A phenylalanine sits on a helix of the DUF7344 domain-containing protein from Halobacteriales, with arginines and a glutamate close around it. This greasy ring in charged surroundings marked the site for a minibinder of 63 residues, built mainly from two helices.

The target sequence: MVADIRSDDRRRRALARLAETERALPVSDLARQVAATERDEGVDDVPTDAVDTVRRDLFETHLPKLTATEVVDYDSQVGTVELATDDERLFADNGS

The starting binder: SLSREDEEYLDKKFEDFKSYVRDYIEEFLGDDVDEDFFQEYINEKHKDFKKFMYEFIRLRNLQ

Backbone model:
């Protein structure tokens, strides 16, 4: 299961961002941070279209799986996502 | 409202989602999970799944 969760580059990057922040993030902010990483750009430099593409994919593909496996919590009233686990195997890409 | 194509797509995505959750239950919680437990678990998660897919469709329609 850890390998399946980490098998998608975008899902892996989203988890790393949540681990670094240690607070609930709006999905739009998470999408911006993931898009910035994918493009090797600063968060303020990411085109809106790129952010929107990541945001849609998070809802379509990744958030359903991450919430169902208790990796994240999603608050639909405010549109935020937060880590729900401290299993460090999920974040092993980067020690710092 | 959803088109028929969107309903069919959501059904396909839900089958993929159920397969993913079954693998999770079998690997993390033990591989001796009875079918009644799985169905209860997936029924509870189905509400959240629909929220995500409806949000995806809403965002797609905003273009």
């Amino acid at each position: 299961m850890v390998a399946d969760i980490r098998s998608d580059d975008r899902r892996r990057r989203a988890l790393a961002r949540l681990a670094e922040t240690e607070r609930a993030l709006p999905v739009s902010d998470l999408a911006r941070q993931v898009a910035a990483t994918e493009r090797d750009e600063g968060v303020d430099d990411v085109p809106t279209d790129a952010v929107d593409t990541v945001r849609r994919d998070l809802f379509e593909t990744h958030l359903p799986k991450l919430t169902a496996t208790e990796v994240v919590d999603y608050d639909s009233q405010v549109g935020t996502v937060e880590l729900a686990t401290d299993d460090e195997r999920l974040f092993a890409d980067n020690g710092s | 409202s959803l088109s028929r194509e969107d309903e069919e797509y959501l059904d396909k995505k839900f089958e993929d989602f159920k397969s993913y959750v079954r693998d999770y239950i079998e690997e993390f919680l033990g591989d001796d999970v009875d079918e009644d437990f799985f169905q209860e678990y997936i029924n509870e998660k189905h509400k959240d799944f629909k929220k995500f897919m409806y949000e995806f469709i809403r965002l797609r329609n905003l273009q």

All structures and effects described here were computed, and none was confirmed by experiment.

At the start, the binder's second helix gathered F52, E55, F56 and L59 around that ring, the target's F59. The first helix ran past the target's E60, P64, K65, A68 and T69 and reached its M1. Each step made substitutions in the binder and was compared with the current lead, the best design up to that point.

Step 1, Y20E+D23H, was predicted to diminish binding. On the first helix, Y20 had rested against the target's M1, K65 and T69, whereas glutamate offered only a salt bridge to K65. H23 removed a negative charge near the target's D4 but found no stable partner. Losing the ring's packing may have been the cost, though the pair was not separated.

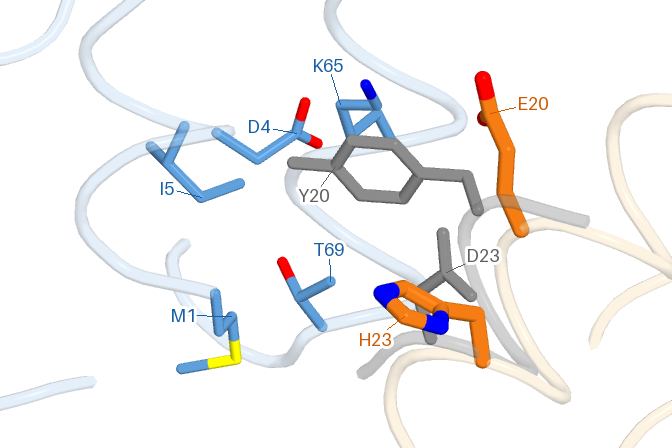
Y20E+D23H near the target's M1, D4, K65 and T69, with old side chains in gray, new ones in orange and target residues in blue. Only one of the repeated predictions is pictured each time, with dashes for its possible hydrogen bonds; only those that persist from model to model count as bonds in the text.

Step 2, R58W+R60W, was predicted to be strongly deleterious. Replacing R58 ended a like-charge encounter with the target's R55, but W58 settled on nothing, and W60 only grazed the target's R56, as the arginine had. The binder's L59 also lost the target's F59, so the bulky rings may have disturbed this end of the second helix.

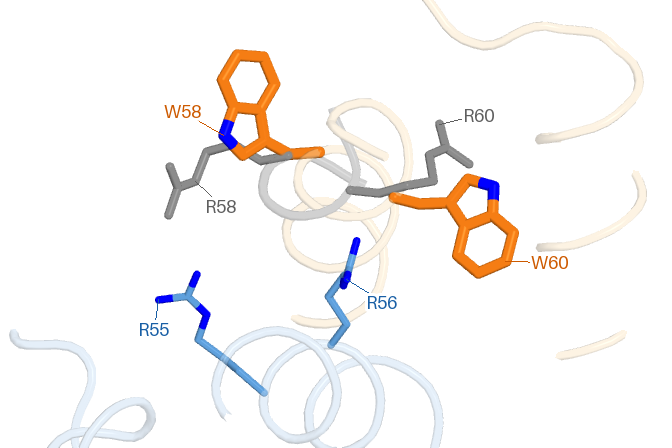
R58W+R60W beside the target's R55 and R56.

In step 3, L59M was predicted to be neutral, and leucine stayed. Methionine lay against the same target residues, R55, R56 and F59. Arginine has a hydrocarbon stalk beneath its charge, which plausibly suits either nonpolar side chain.

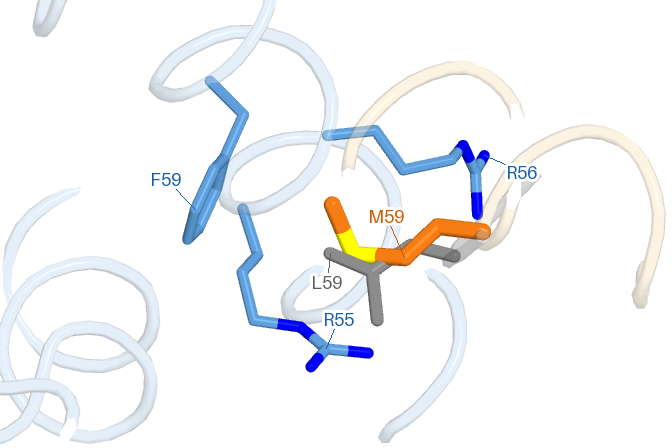
L59M with the target's R55, R56 and F59.

F28K, in step 4, was also predicted to be neutral and was not kept. This first-helix position traded packing on the target's M1 for a salt bridge to its E70, while the binder's Y20 gained a hydrogen bond to the target's D4. Gains and losses may have canceled.

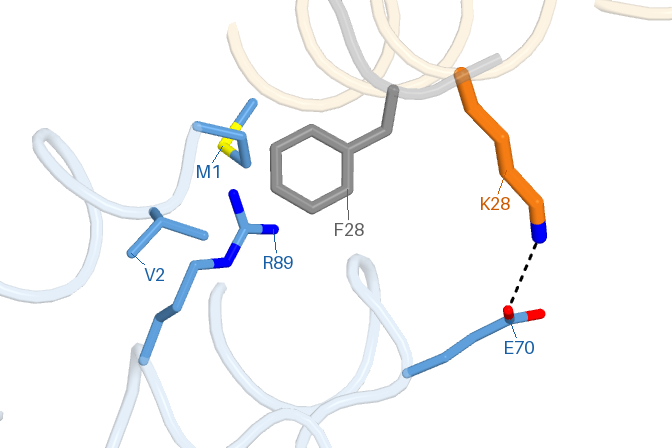
F28K near the target's M1 and E70.

Step 5 tried E55Y, which was predicted to diminish binding sharply. Tyrosine packed on the target's F59 just as glutamate had, but the binder's F56 lost its contact with that ring. The larger residue may have fitted poorly there, and it also removed a negative charge from an arginine-rich neighborhood.

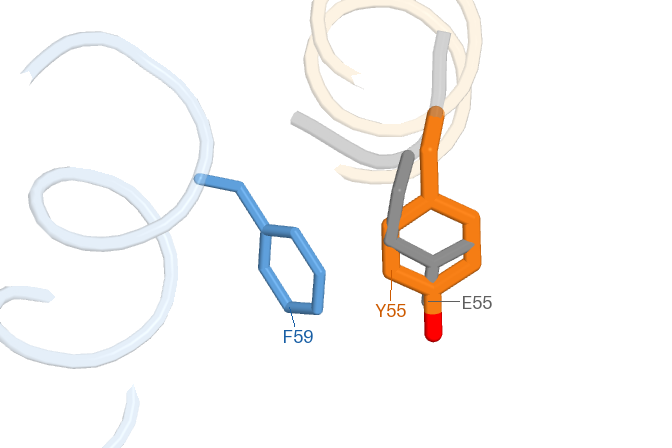
E55Y against the target's F59.

For Y41H in step 6, the predicted effect was neutral, leaving the starting design as the current lead. On the second helix, tyrosine had hydrogen-bonded to the backbone of the target's A68, while the shorter histidine merely brushed E70. New hydrogen bonds from the binder's K13 and Y20 perhaps compensated.

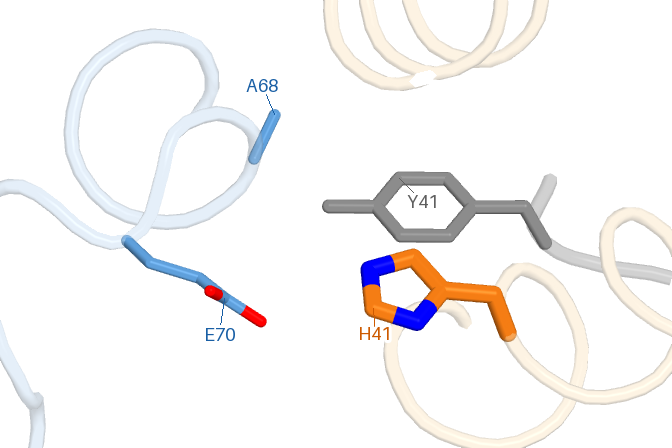
Y41H near the target's A68 and E70.

Step 7, E27D, was predicted to be beneficial and became the current lead. Glutamate had hydrogen-bonded to the backbone of the target's M1, but it also brought its charge close to the target's D4. Aspartate, one carbon shorter, gave up the bond and avoided that encounter while still touching M1. Reduced repulsion is one possible explanation.

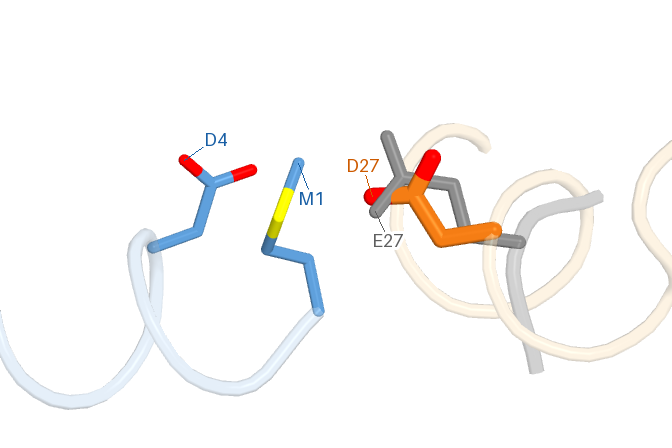
E27D beside the target's M1 and D4.

In step 8, F56L was predicted to be strongly deleterious. The binder's phenylalanine had spanned the target's R56, F59 and E60, and leucine reached only R56 and E60. The binder's K13 and D16 also lost polar contacts. A broad, flat ring probably covered this surface better than a small branched side chain.

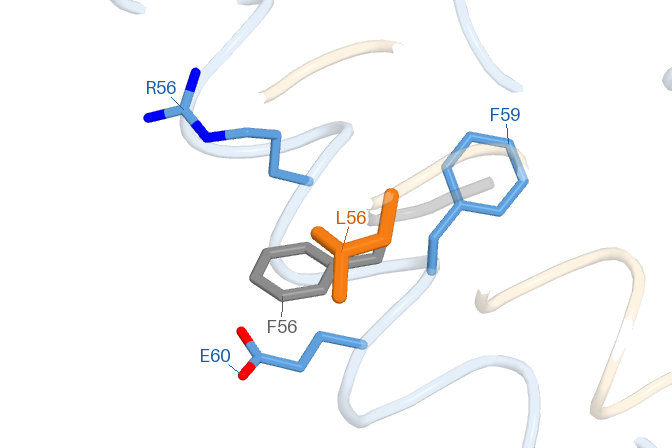
F56L among the target's R56, F59 and E60.

Step 9, K51D, was predicted to boost binding and joined E27D in the current lead. Lysine had leaned on S76 in a target loop, which aspartate hardly reached. Elsewhere, the binder's Y20 gained packing on the target's M1 and a hydrogen bond to D4, while D16 lost its salt bridge to the target's K65. The local contacts did not explain the gain.

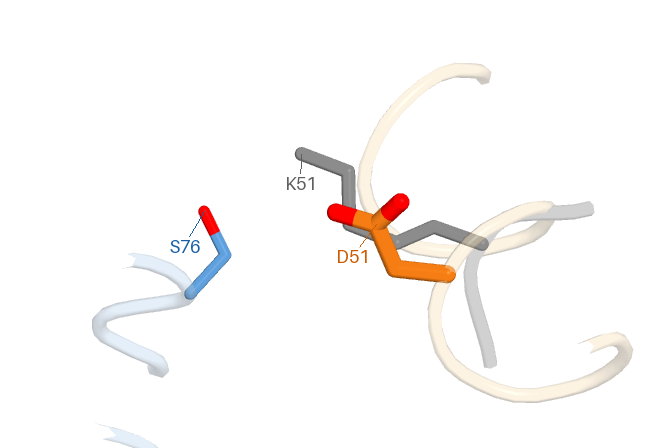
K51D next to the target's S76.

F56L returned in step 10 and was again predicted to diminish binding greatly. This time phenylalanine and leucine touched the same target residues, R56 and E60, so a lost contact with F59 could not be the whole explanation. The ring's size and shape seemed to matter in themselves.

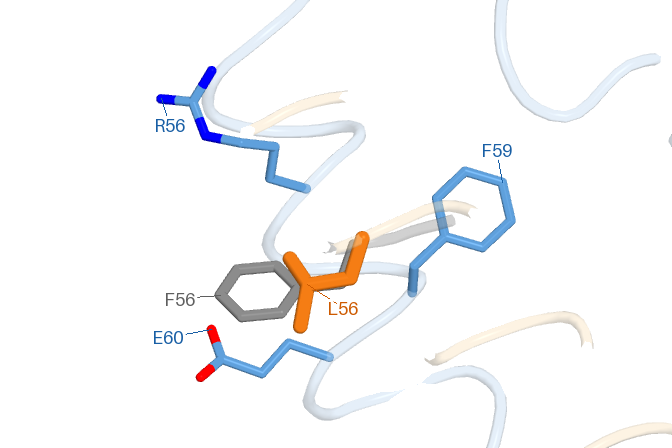
F56L with the target's R56, F59 and E60.

Step 11, D27E+K45M, was predicted to be deleterious. The restored glutamate regained its backbone hydrogen bond to the target's M1. On the second helix, K45 had bonded to the backbone of the target's T67, packed on A68 and formed a salt bridge with E70, whereas uncharged methionine only lay against T67. Both the lost polar contacts and the reversal of step 7 could have contributed.

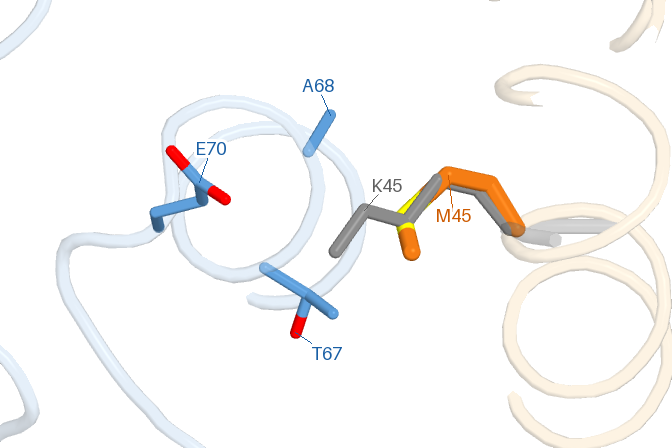
K45M near the target's T67, A68 and E70.

For step 12, F56L+R58A, the prediction was strongly deleterious. Leucine again touched the target's R56 and E60, and alanine removed the positive charge near its R55 without making a stable contact. That relief did not rescue the design, and F56L had been costly enough alone to account for the result.

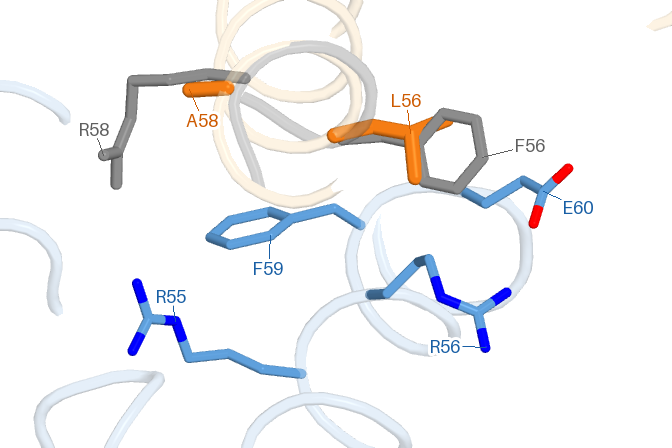
F56L+R58A facing the target's R55, R56, F59 and E60.

Step 13, F49M+Q63E, was predicted to diminish binding severely. The new contacts looked attractive: M49 packed on the target's P64, which phenylalanine had only skimmed, and E63 in the binder's tail added a salt bridge to the target's R56. The binder's K45 lost its packing on the target's A68, but that hardly explained so large a drop.

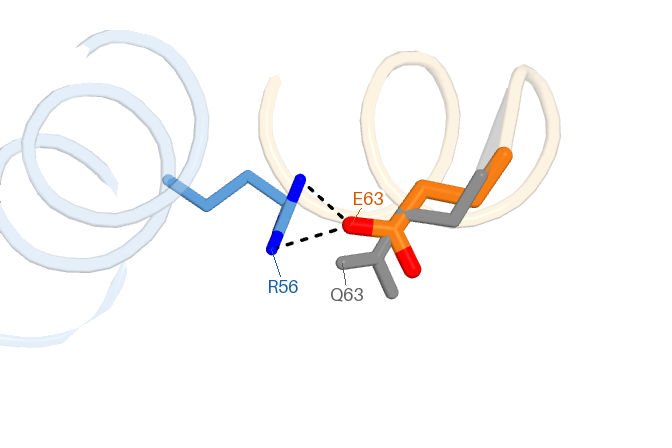
Q63E beside the target's R56.

In step 14, V21A+L59I was predicted to be beneficial, and both substitutions entered the current lead. Position 21 on the first helix stayed at the fringe of the target's A68. Isoleucine kept leucine's contacts with the target's R55, R56 and F59 and added D52, while the binder's Y24 shifted its hydrogen bond from the target's T69 to E70. Isoleucine's branching may have fitted better, but neither substitution was tested alone.

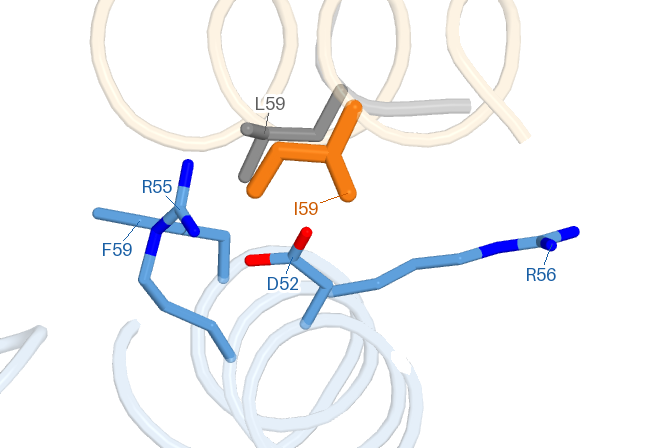
L59I among the target's D52, R55, R56 and F59.

Step 15, D27T+M53E, was predicted to be highly deleterious. Neither new residue held a stable contact, and the binder's Y20 came away from the target's M1 and D4. M53 had packed on the target's E60, so glutamate there replaced a nonpolar contact with a potentially repelling charge. That is a plausible cause, though D27T may have shared the blame.

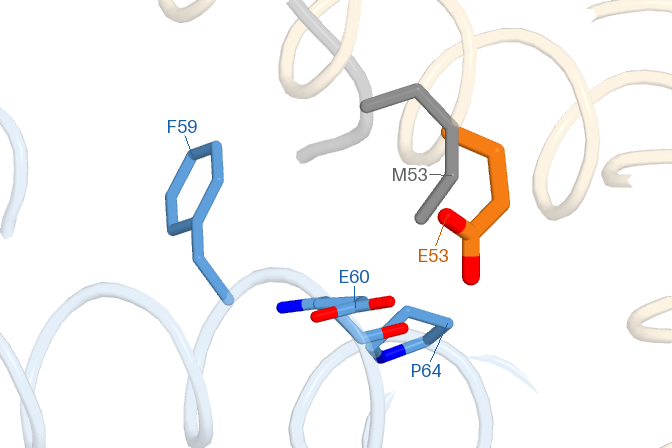
M53E near the target's F59, E60 and P64.

D48W+R60Y, in step 16, was predicted to diminish binding markedly. Tryptophan extended the old contact with Y74, on a target strand, to include T67 and a backbone hydrogen bond. Tyrosine kept the packing on the target's R56 and added hydrogen bonds to R55 and the R56 backbone. Meanwhile, the binder's K13 and Y20 lost contacts, hinting that the added bulk unsettled the first helix's fit.

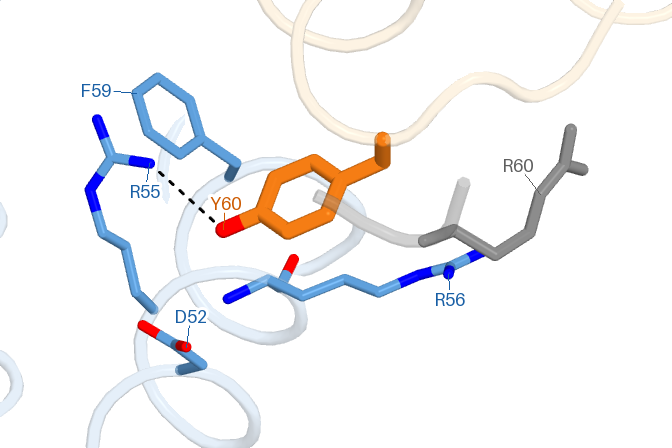
R60Y near the target's D52, R55, R56 and F59.

Step 17 revisited E55Y, which was once more predicted to be strongly deleterious. Both side chains packed on the target's F59, and this time the losses fell on the binder's K13 and Y20. Taken with step 5, this suggested that the position needed glutamate's charge or slimmer shape.

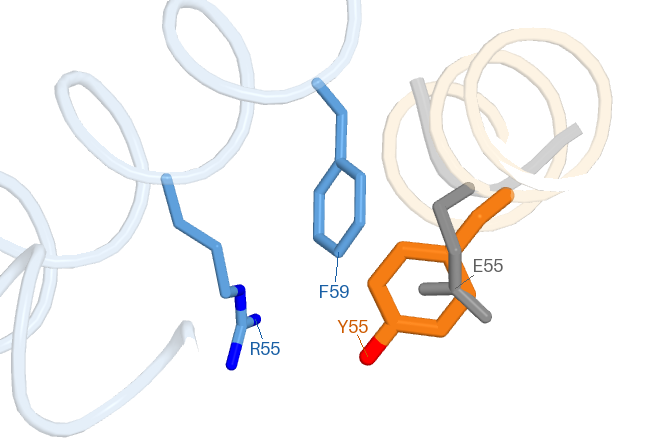
E55Y beside the target's R55 and F59.

The best design overall came from step 14 and carried V21A+E27D+K51D+L59I. It was predicted to bind far better than the start, with a confidently modeled interface.

Its sequence: SLSREDEEYLDKKFEDFKSYARDYIEDFLGDDVDEDFFQEYINEKHKDFKDFMYEFIRIRNLQ

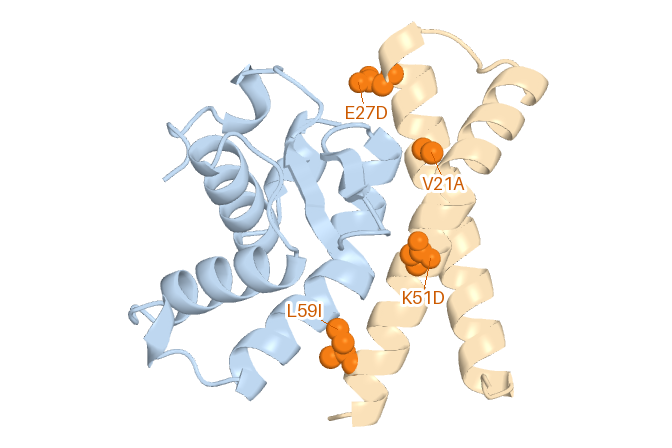
The final complex, with the target in pale blue, the binder in pale orange and side chains that differ from the start as orange spheres.

The predictions favored a binder that wrapped the target's F59 and its neighbors in closely fitted side chains. Phenylalanine at binder position 56 and glutamate at 55 had the clearest support. Position 59 suited a medium-sized nonpolar residue, with isoleucine in the best design. The binder's F52 bridged the target's F59, L63, P64, T67 and Y74, while F17 and Y24 covered the stretch from P64 to E70, although none of these was varied. Evidence from paired substitutions also favored keeping tyrosine at 20, lysine at 45 and methionine at 53. At the edges, the predictions preferred aspartate at 27 and 51.

They disfavored shrinking position 56 to leucine or putting tyrosine at 55 and, less certainly, adding large rings at 48, 58 and 60 or an acid facing the target's E60. Extra hydrogen bonds and salt bridges were not enough in themselves to improve predicted binding.